# Antibody Fv mutations against the iron donor protein CyaY, and what each one did

The target is the iron donor protein CyaY, from bacteria.

Target sequence: MPRGDFADDNAFRQQVATDLRSLLDQLDEVDADELDPMLTPGTLTIRFESGATYVLSQQTPTHELWLSAELQAWHFVHEDGAWVERDTGEPMTELLGTLISKRLGEPVHLQL

Starting antibody Fv, with each chain numbered sequentially from its first residue: VH: DVQLQESGPSLVKPSQTLSLTCSVTGDSVTNRIWSWIRKFPGNRLEYMGYVRKDGSTDYNPSLKSRISITRDTSKNQYYLDLNSVTTEDTATYYCANRKGRYWGQGTLVTVSA VL: DIVLTQSPATLSVTPGNSVSLSCRASQSIWLNLHWYQQKSHESPRLLIKYADRLMSGIPSRFRGRGRGTRFRLSINSVETEDFGMYFCQQRFSGHRTFGGGTKLEIK

Here is the predicted structure of the unmutated complex.
Amino acid sequence: MPRGDFADDNAFRQQVATDLRSLLDQLDEVDADELDPMLTPGTLTIRFESGATYVLSQQTPTHELWLSAELQAWHFVHEDGAWVERDTGEPMTELLGTLISKRLGEPVHLQL
Amino acid sequence: DVQLQESGPSLVKPSQTLSLTCSVTGDSVTNRIWSWIRKFPGNRLEYMGYVRKDGSTDYNPSLKSRISITRDTSKNQYYLDLNSVTTEDTATYYCANRKGRYWGQGTLVTVSA
Amino acid sequence: DIVLTQSPATLSVTPGNSVSLSCRASQSIWLNLHWYQQKSHESPRLLIKYADRLMSGIPSRFRGRGRGTRFRLSINSVETEDFGMYFCQQRFSGHRTFGGGTKLEIK
Repeated sequence: MPRGDFADDNAFRQQVATDLRSLLDQLDEVDADELDPMLTPGTLTIRFESGATYVLSQQTPTHELWLSAELQAWHFVHEDGAWVERDTGEPMTELLGTLISKRLGEPVHLQL
Repeated sequence: DVQLQESGPSLVKPSQTLSLTCSVTGDSVTNRIWSWIRKFPGNRLEYMGYVRKDGSTDYNPSLKSRISITRDTSKNQYYLDLNSVTTEDTATYYCANRKGRYWGQGTLVTVSA
Repeated sequence: DIVLTQSPATLSVTPGNSVSLSCRASQSIWLNLHWYQQKSHESPRLLIKYADRLMSGIPSRFRGRGRGTRFRLSINSVETEDFGMYFCQQRFSGHRTFGGGTKLEIK
């Protein structure tokens, strides 16, 4: 069984779909033209006008969300109702919000 | 509150340069990505291009040889220059931010001999 | 470039009746489609983002649906203030493009 809160792959996919859409909506509310999010199945892509791109994508075999950003990668598991980095326990929303805030030069707060 | 207003001539002769100004209030012209959009008499909208926060530009390929979008930070304005116009460039021209939240009122430019 | 095809070109309706407008993309854009309204003598106004998210202040009689290549904008019980042009727009890939528009007019 994959690590985390989900009993099966369908429960995982449903939570991912809900959470990625919530993040899209929150990012779209940020009044910054540089920030250009888009959503495809299981993948939130955050494009910046500087050319940088963050990709947050589902990994169904492991029940994880994987973030590629700033030439680094993070792997999140859903435990106790939250996405957390699988090795450090850092909340995904705090990590992602911090990365975006640094790029924009203004605070961005995300919550799920 | 961000407000945009287009200004410039309403009549331009063929082969001349169409030059428009967008005056921005409520935000600095360097804080956003600013675009030009036009609406043809048949109601078709065309995204012409934009200028980024760093001053670089991105133009519609169909216009790339004729278009220039620039800005003046001291006047808080950005500009459209469209060279070598023909009657097919007759349209209502709009300035807007890239996300399309803020729009000017539009200005009709007629290209006619 | 992604081509957006809107139909019908003109739609005549009596106030109080419901309508549905179509937009078709030349390739899949998933849910990355946006709708604008432009009333006579006004600038375009963003109505719906990401296929089905109404902008703040837009009446609930407007509804967006669709994904992939086929999208619809529905207006339940059209009001006289709803007449004007409706455009779809994509921001998914390449430069941003608009559909050809649908004119909603009184019957």

Everything said here about structure and binding comes from a computational model's predictions; none of it has been measured in the lab.

## Heavy K99R / light L31D / light N32L

The first variant changed three CDR residues of the starting design at once. Heavy Lys99, in CDR-H3, used its side chain to hydrogen-bond the target's backbone at Val30, Ala32 and Leu35. In CDR-L1, light Leu31 rested against the target's Leu39, while the side chain of light Asn32 hydrogen-bonded that residue's backbone.

The predicted loss was large, so the starting design remained the incumbent. The model could not settle on a reliable placement for the variant, which leaves no new contacts to interpret. One plausible contributor is L31D, which put a charged side chain where a greasy one had met a leucine, but the three mutations were never separated.

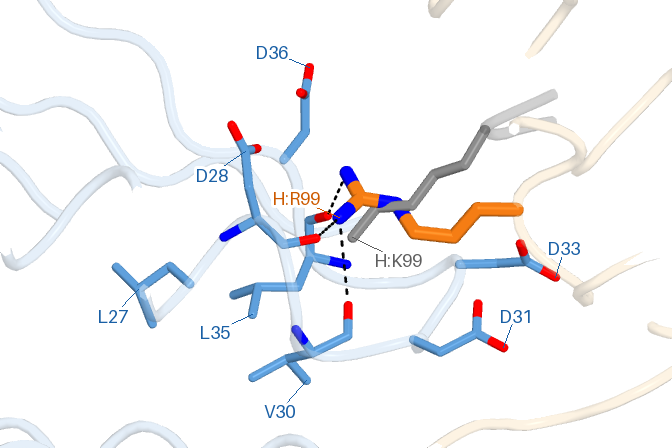
Close-up of heavy K99R, with the old side chain in gray, the new one in orange and target residues including Asp31, Asp33 and Leu35 in blue. Throughout, dashed lines are the polar contacts of just the one model drawn; the text goes by what most predictions agree on, which may be fewer bonds.

## Light L31I

This variant changed light Leu31 alone, the CDR-L1 residue resting against the target's Leu39.

It ranked higher than the starting design and became the incumbent. Isoleucine kept the contact with Leu39 and also reached the target's Arg21. The likely reason is modest: the new side chain is just as hydrophobic and about the same size, so it still suits a leucine neighbor, with a slightly different shape that may fit better.

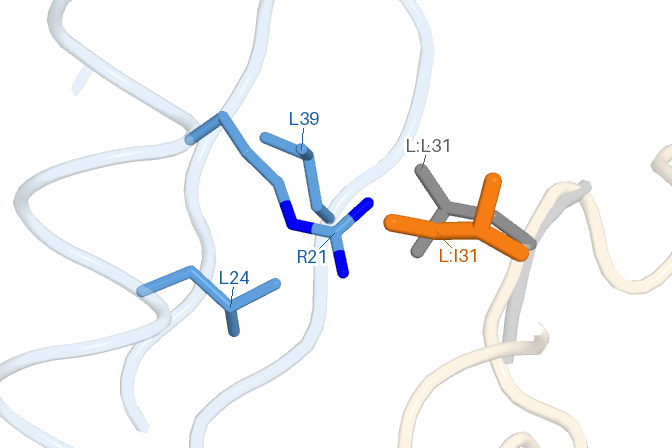
Close-up of light L31I beside the target's Arg21, Leu24 and Leu39.

## Heavy R32N

Heavy Arg32, in CDR-H1, formed a salt bridge with the target's Asp31 and lay against Asp33. The mutation replaced it with asparagine, which is shorter and uncharged.

The predicted effect was negative, and the incumbent stayed. Asn32 still touched Asp33, but the salt bridge was gone. Nearby, heavy Tyr102 picked up a hydrogen bond to Asp31, and the side chain of heavy Lys99 exchanged a hydrogen bond to the backbone of Asp28 for ones to Ala32 and Leu35. Those gains apparently did not make up for losing a positive charge beside two aspartates.

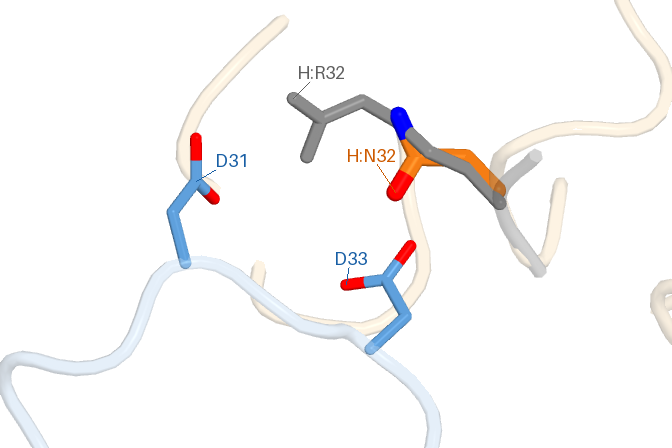
Close-up of heavy R32N beside the target's Asp31 and Asp33.

## Heavy I33L / heavy T57A / light W30F

Three mutations came together here. Heavy Ile33, in CDR-H1, touched the target's Asp33, Glu34 and Glu49, and its backbone hydrogen-bonded Asp33. Heavy Thr57, in CDR-H2, had no steady contact with the target. Light Trp30, in CDR-L1, covered Thr40 and Pro41.

The score favored this variant, which became the new incumbent. Leu33 kept every contact of the isoleucine, Ala57 still touched nothing, and Phe30 held Thr40 and Pro41 while adding Leu39. That extra hydrophobic contact may have helped, but the variant does not show which of the three mutations mattered.

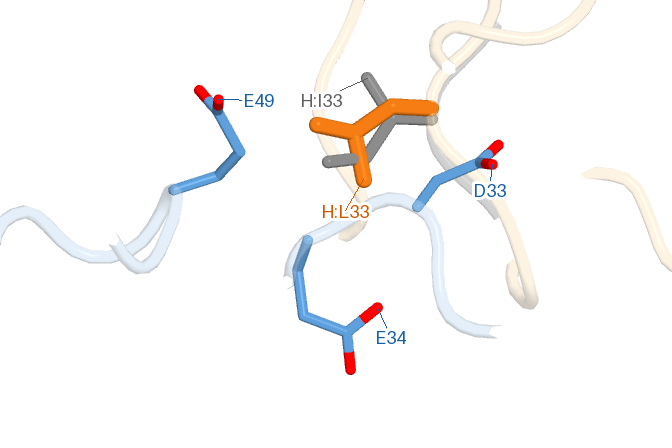
Close-up of heavy I33L beside the target's Asp33, Glu34 and Glu49.

## Heavy L33Q

Heavy Leu33 now held the CDR-H1 spot against Asp33, Glu34 and Glu49. This variant made it glutamine, similar in length but polar.

It was inferior by the score, and the incumbent was kept. Gln33 retained the backbone hydrogen bond to Asp33 and the contacts with Asp33 and Glu34, and it gained a hydrogen bond to Glu49. Heavy Lys53 also came to rest against Glu34, while heavy Asp54 moved near Glu49, where its backbone formed a hydrogen bond but its negative charge faced another. The simplest inference is that a polar side chain is a poor trade for a hydrophobic one here, even with a new hydrogen bond.

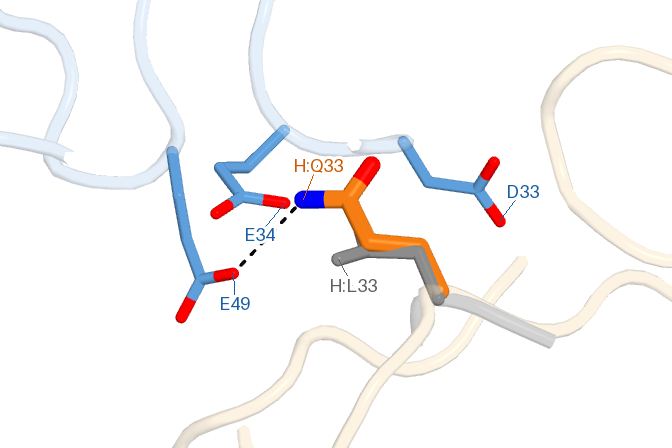
Close-up of heavy L33Q beside the target's Asp33, Glu34 and Glu49.

## Light F30W / light G94I

Light Phe30 touched the target's Leu39, Thr40 and Pro41. Light Gly94, in CDR-L3, had no steady target contact. The variant made them tryptophan and isoleucine.

The score was essentially level, and the incumbent was retained. Trp30 met the same three residues as Phe30, and Ile94 made only marginal contact with Asp36 and Arg47. Elsewhere, light Lys49 gained a salt bridge with Glu29, and the side chain of heavy Lys99 gained a hydrogen bond to the backbone of Ala32. One large aromatic replacing another, plus a side chain that hardly engaged, would fit a flat result.

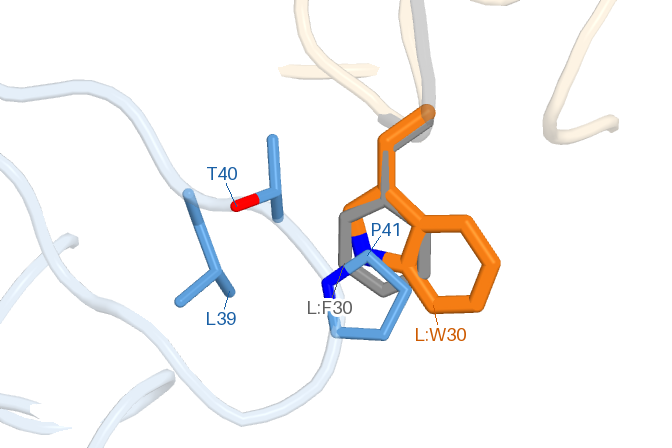
Close-up of light F30W beside the target's Leu39, Thr40 and Pro41.

## Light I31F / light R96W

Light Ile31 touched Arg21 and Leu39 on the target, and light Arg96, in CDR-L3, formed a salt bridge with Asp36. Both became bulky aromatics.

This was expected to be a much weaker binder, and the incumbent stayed. Phe31 kept both contacts and added Leu24, whereas Trp96 made only slight contact with Asp36. Light Arg53 also lost its contact with Arg21, and the hydrogen bonds from heavy Lys99's side chain shifted along the target's backbone. Loss of the charge pair with Asp36 is the clearest candidate, though the extra bulk at position 31 cannot be excluded.

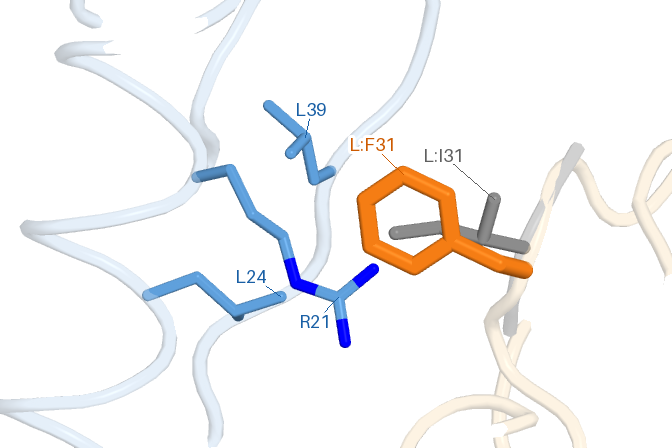
Close-up of light I31F beside the target's Arg21, Leu24 and Leu39.

## Light R53Y

Light Arg53, in CDR-L2, formed a salt bridge with the target's Asp25. It also lay against Arg21, despite the like charges. The mutation to tyrosine kept a large side chain but removed the charge.

The variant ranked lower, leaving the incumbent in place. Tyr53 touched Asp25 and Glu29 and hydrogen-bonded Glu29, while light Tyr50 gained a hydrogen bond to Asp28. The inference is that neutral contacts did not replace a positive charge among these acidic residues.

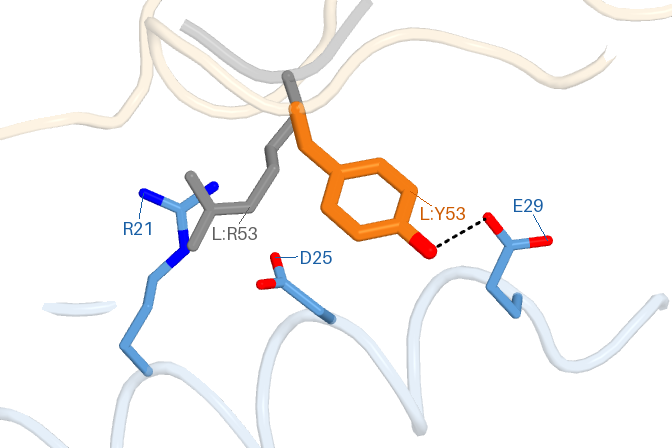
Close-up of light R53Y beside the target's Arg21, Asp25 and Glu29.

## Light M55A / light G94L

Neither light Met55, in CDR-L2, nor light Gly94, in CDR-L3, had a steady contact with the target. The variant made them alanine and leucine.

The model predicted a gain, and this became the incumbent. Leu94 now lay against the target's Arg47, while Ala55 still touched nothing. Light Lys49 gained a salt bridge with Glu29, and light Ile31 lost its contact with Arg21 but kept Leu39. The new contact makes G94L the likelier contributor, but M55A was not tested separately.

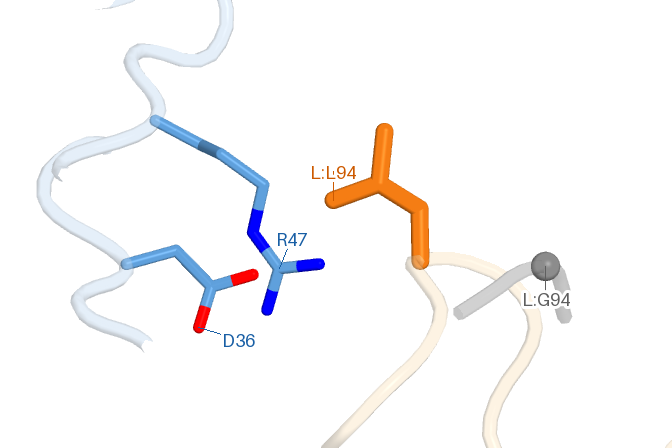
Close-up of light G94L beside the target's Asp36 and Arg47, with the old binder laid onto the new pose.

## Heavy Y102G

Heavy Tyr102, near the end of CDR-H3, made only slight contact with the target's Asp31. Glycine removed the side chain altogether.

The predicted change was negligible, so the incumbent stayed. Gly102 had no steady target contact. Around it, heavy Arg32 gained a salt bridge with Asp33 and heavy Arg101 one with Asp28, while heavy Asn97 and Arg98 lost contacts with Asp33. Light Arg96 also came near the like-charged Arg47. A side chain contributing so little could plausibly be removed at little cost.

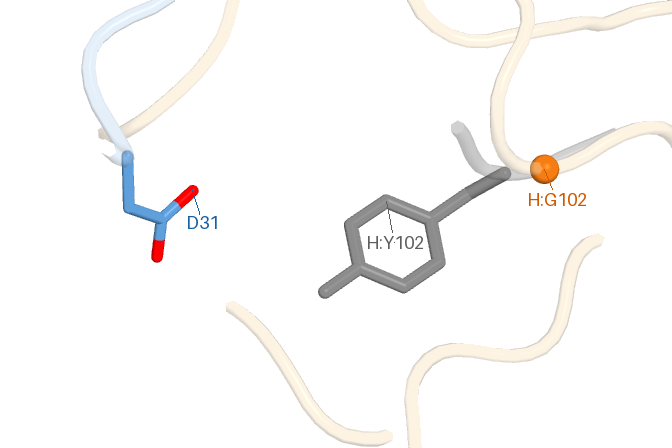
Close-up of heavy Y102G beside the target's Asp31.

## Light F30I

Light Phe30, which covered Leu39, Thr40 and Pro41, was changed to isoleucine: still hydrophobic, but smaller and not aromatic.

The predicted loss was large, and the incumbent was unchanged. Ile30 kept Thr40 and Pro41 but no longer touched Leu39. Heavy Arg101 and Tyr102 gained contacts around Asp28 and Asp31, evidently without compensating. The likely reason is that this patch needs the breadth of an aromatic ring, not just a greasy side chain.

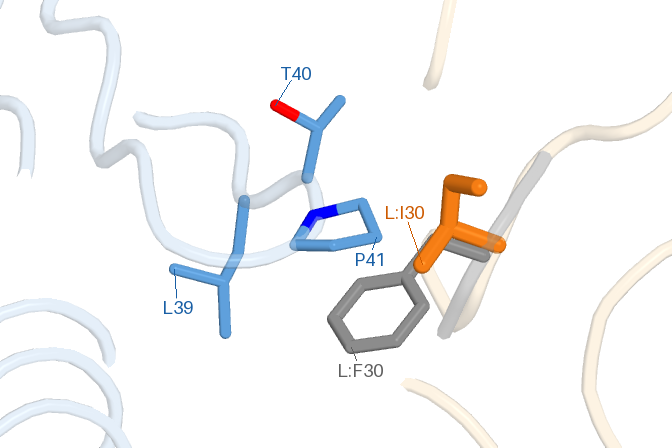
Close-up of light F30I beside the target's Leu39, Thr40 and Pro41.

## Light F30W

Here the same phenylalanine, with the same three target neighbors, became tryptophan with no other mutation.

By the score the two were practically tied, and the incumbent was kept. Trp30 touched Leu39, Thr40 and Pro41 just as Phe30 had, and light Ile31 regained Arg21. Both side chains are large, hydrophobic aromatics, which probably explains why they are interchangeable.

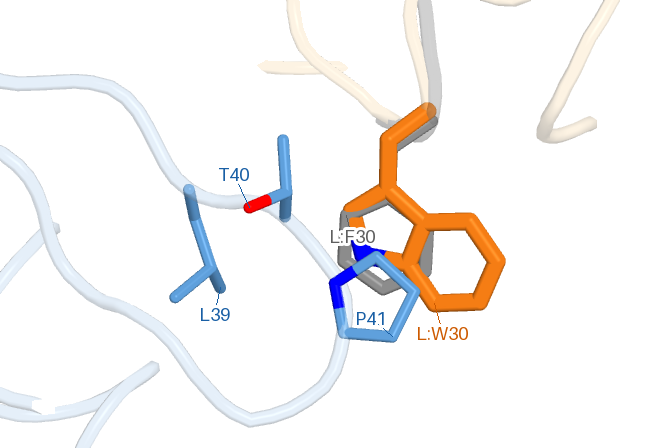
Close-up of light F30W beside the target's Leu39, Thr40 and Pro41.

## Light R53E / light F92S

Light Arg53 held its salt bridge with Asp25. Light Phe92, in CDR-L3, covered the target's Met38, and its backbone hydrogen-bonded Arg47. The variant made them glutamate and serine.

It ranked far lower, and the incumbent stayed. Glu53 sat near Asp25 with a matching negative charge, and Ser92 kept the backbone hydrogen bond but lost Met38. Heavy Arg101 gained contacts with Asp28, Glu29 and Asp31. Charge repulsion at position 53 is a reasonable suspect, but the lost hydrophobic contact could also have contributed.

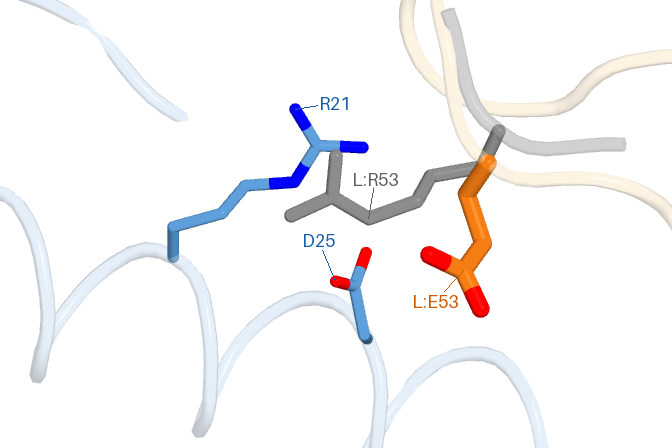
Close-up of light R53E beside the target's Arg21 and Asp25.

## Light F92Y

This variant changed light Phe92 alone, giving the ring that met Met38 a hydroxyl group.

The predicted effect was close to nil, and the incumbent was retained. Tyr92 kept both the contact with Met38 and the backbone hydrogen bond to Arg47. The preserved aromatic ring probably accounts for the tie, with the hydroxyl adding no contact of its own.

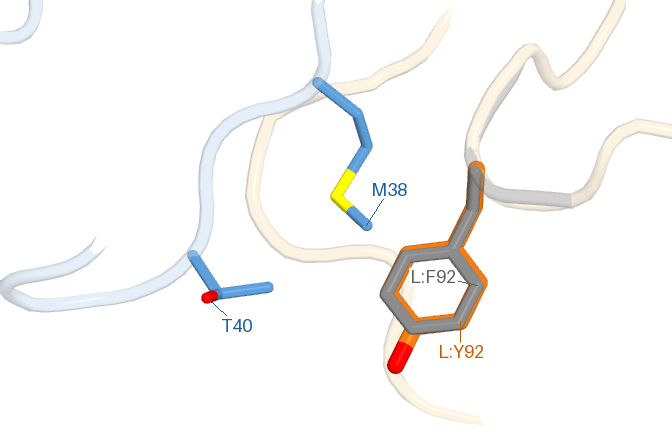
Close-up of light F92Y beside the target's Met38 and Thr40.

## Heavy L33K / light Y50E / light L94F

Heavy Leu33 touched Asp33, Glu34 and Glu49. Light Tyr50, in CDR-L2, lay against Leu24 and Asp28, and its side chain hydrogen-bonded the backbone of Pro37. Light Leu94 rested on Arg47. All three changed together.

The variant was far inferior by the score, so the incumbent stayed. Lys33 kept its predecessor's contacts and added a side-chain hydrogen bond to the backbone of Asp33. Glu50 lost the bond to Pro37 and brought a negative charge close to Asp28, while Phe94 swapped Arg47 for Asp36. Several heavy-chain contacts with Asp31 and Asp33 also disappeared. Repulsion at Glu50 is a likely factor, but the blame cannot be divided.

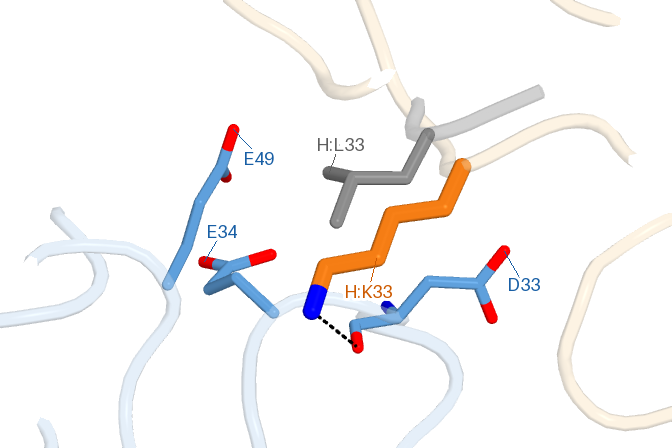
Close-up of heavy L33K beside the target's Asp33, Glu34 and Glu49.

## Heavy L33I / light F30W

This pair put isoleucine back at heavy 33, against Asp33, Glu34 and Glu49, and tryptophan back at light 30, against Leu39, Thr40 and Pro41.

The variant scored about even with the incumbent, which was kept. Both new side chains made the same contacts as the old ones. Heavy Arg32 lost its contact with Asp33, and light Ile31 gained Arg21. Similar size and hydrophobicity at both positions would explain the small effect.

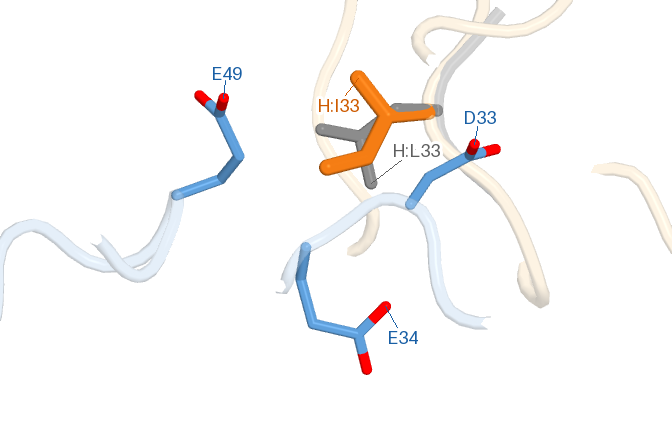
Close-up of heavy L33I beside the target's Asp33, Glu34 and Glu49.

## Heavy Y102A

Heavy Tyr102, with its slight contact with Asp31, was cut back to alanine.

No meaningful difference was predicted, and the incumbent stood. Ala102 had no steady target contact, heavy Arg101 moved its salt bridge from Asp31 to Asp28, and light Arg96 came near Arg47. The tyrosine side chain probably contributed little to begin with.

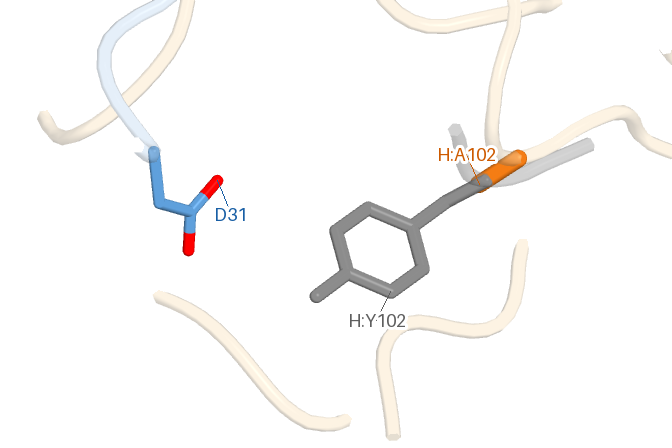
Close-up of heavy Y102A beside the target's Asp31.

## The best design

The last incumbent, from light M55A / light G94L, is the overall best, with a large predicted gain over the start. It carries heavy I33L and T57A, and light W30F, L31I, M55A and G94L.

Final design: VH: DVQLQESGPSLVKPSQTLSLTCSVTGDSVTNRLWSWIRKFPGNRLEYMGYVRKDGSADYNPSLKSRISITRDTSKNQYYLDLNSVTTEDTATYYCANRKGRYWGQGTLVTVSA VL: DIVLTQSPATLSVTPGNSVSLSCRASQSIFINLHWYQQKSHESPRLLIKYADRLASGIPSRFRGRGRGTRFRLSINSVETEDFGMYFCQQRFSLHRTFGGGTKLEIK

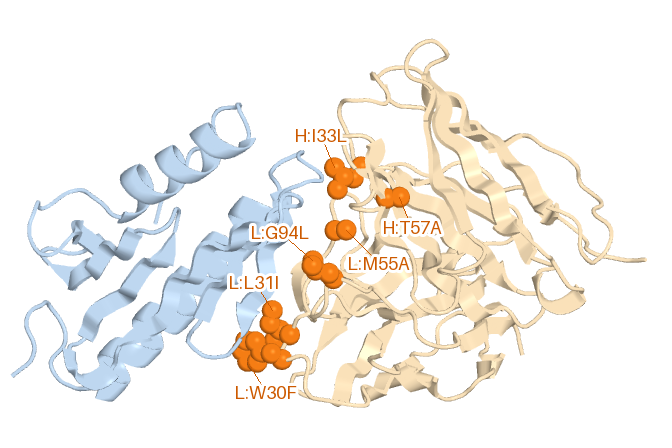
The whole final complex, with the target in pale blue, the binder in pale orange and the side chains that differ from the start as orange spheres.

## What this target wants from a binder

The predictions favor positive charge against CyaY's acidic surface. Heavy Arg32 should stay basic to pair with Asp31, and light Arg53 to pair with Asp25: neutral replacements ranked lower at both positions. Light Arg96, paired with Asp36, is probably worth keeping too, though it was changed only alongside another residue. Added acids are a risk near Asp25 and Asp28, although both tests of this included other mutations.

Hydrophobic side chains matter between those charges. Light 30 favors a large aromatic, with phenylalanine and tryptophan about equal and isoleucine much worse. Light 92 accepts phenylalanine or tyrosine against Met38. Heavy 33 favors leucine or isoleucine over glutamine, despite its acidic neighbors. Light 31 favors isoleucine over leucine, and leucine at light 94 looks useful against Arg47, though it arrived with M55A.

Heavy 102 tolerated losing its side chain, so it offers room for changes made for other reasons. The broader lesson is to judge a new contact by what it replaces: several variants gained hydrogen bonds and still ranked lower after giving up a salt bridge or a well-placed hydrophobic group.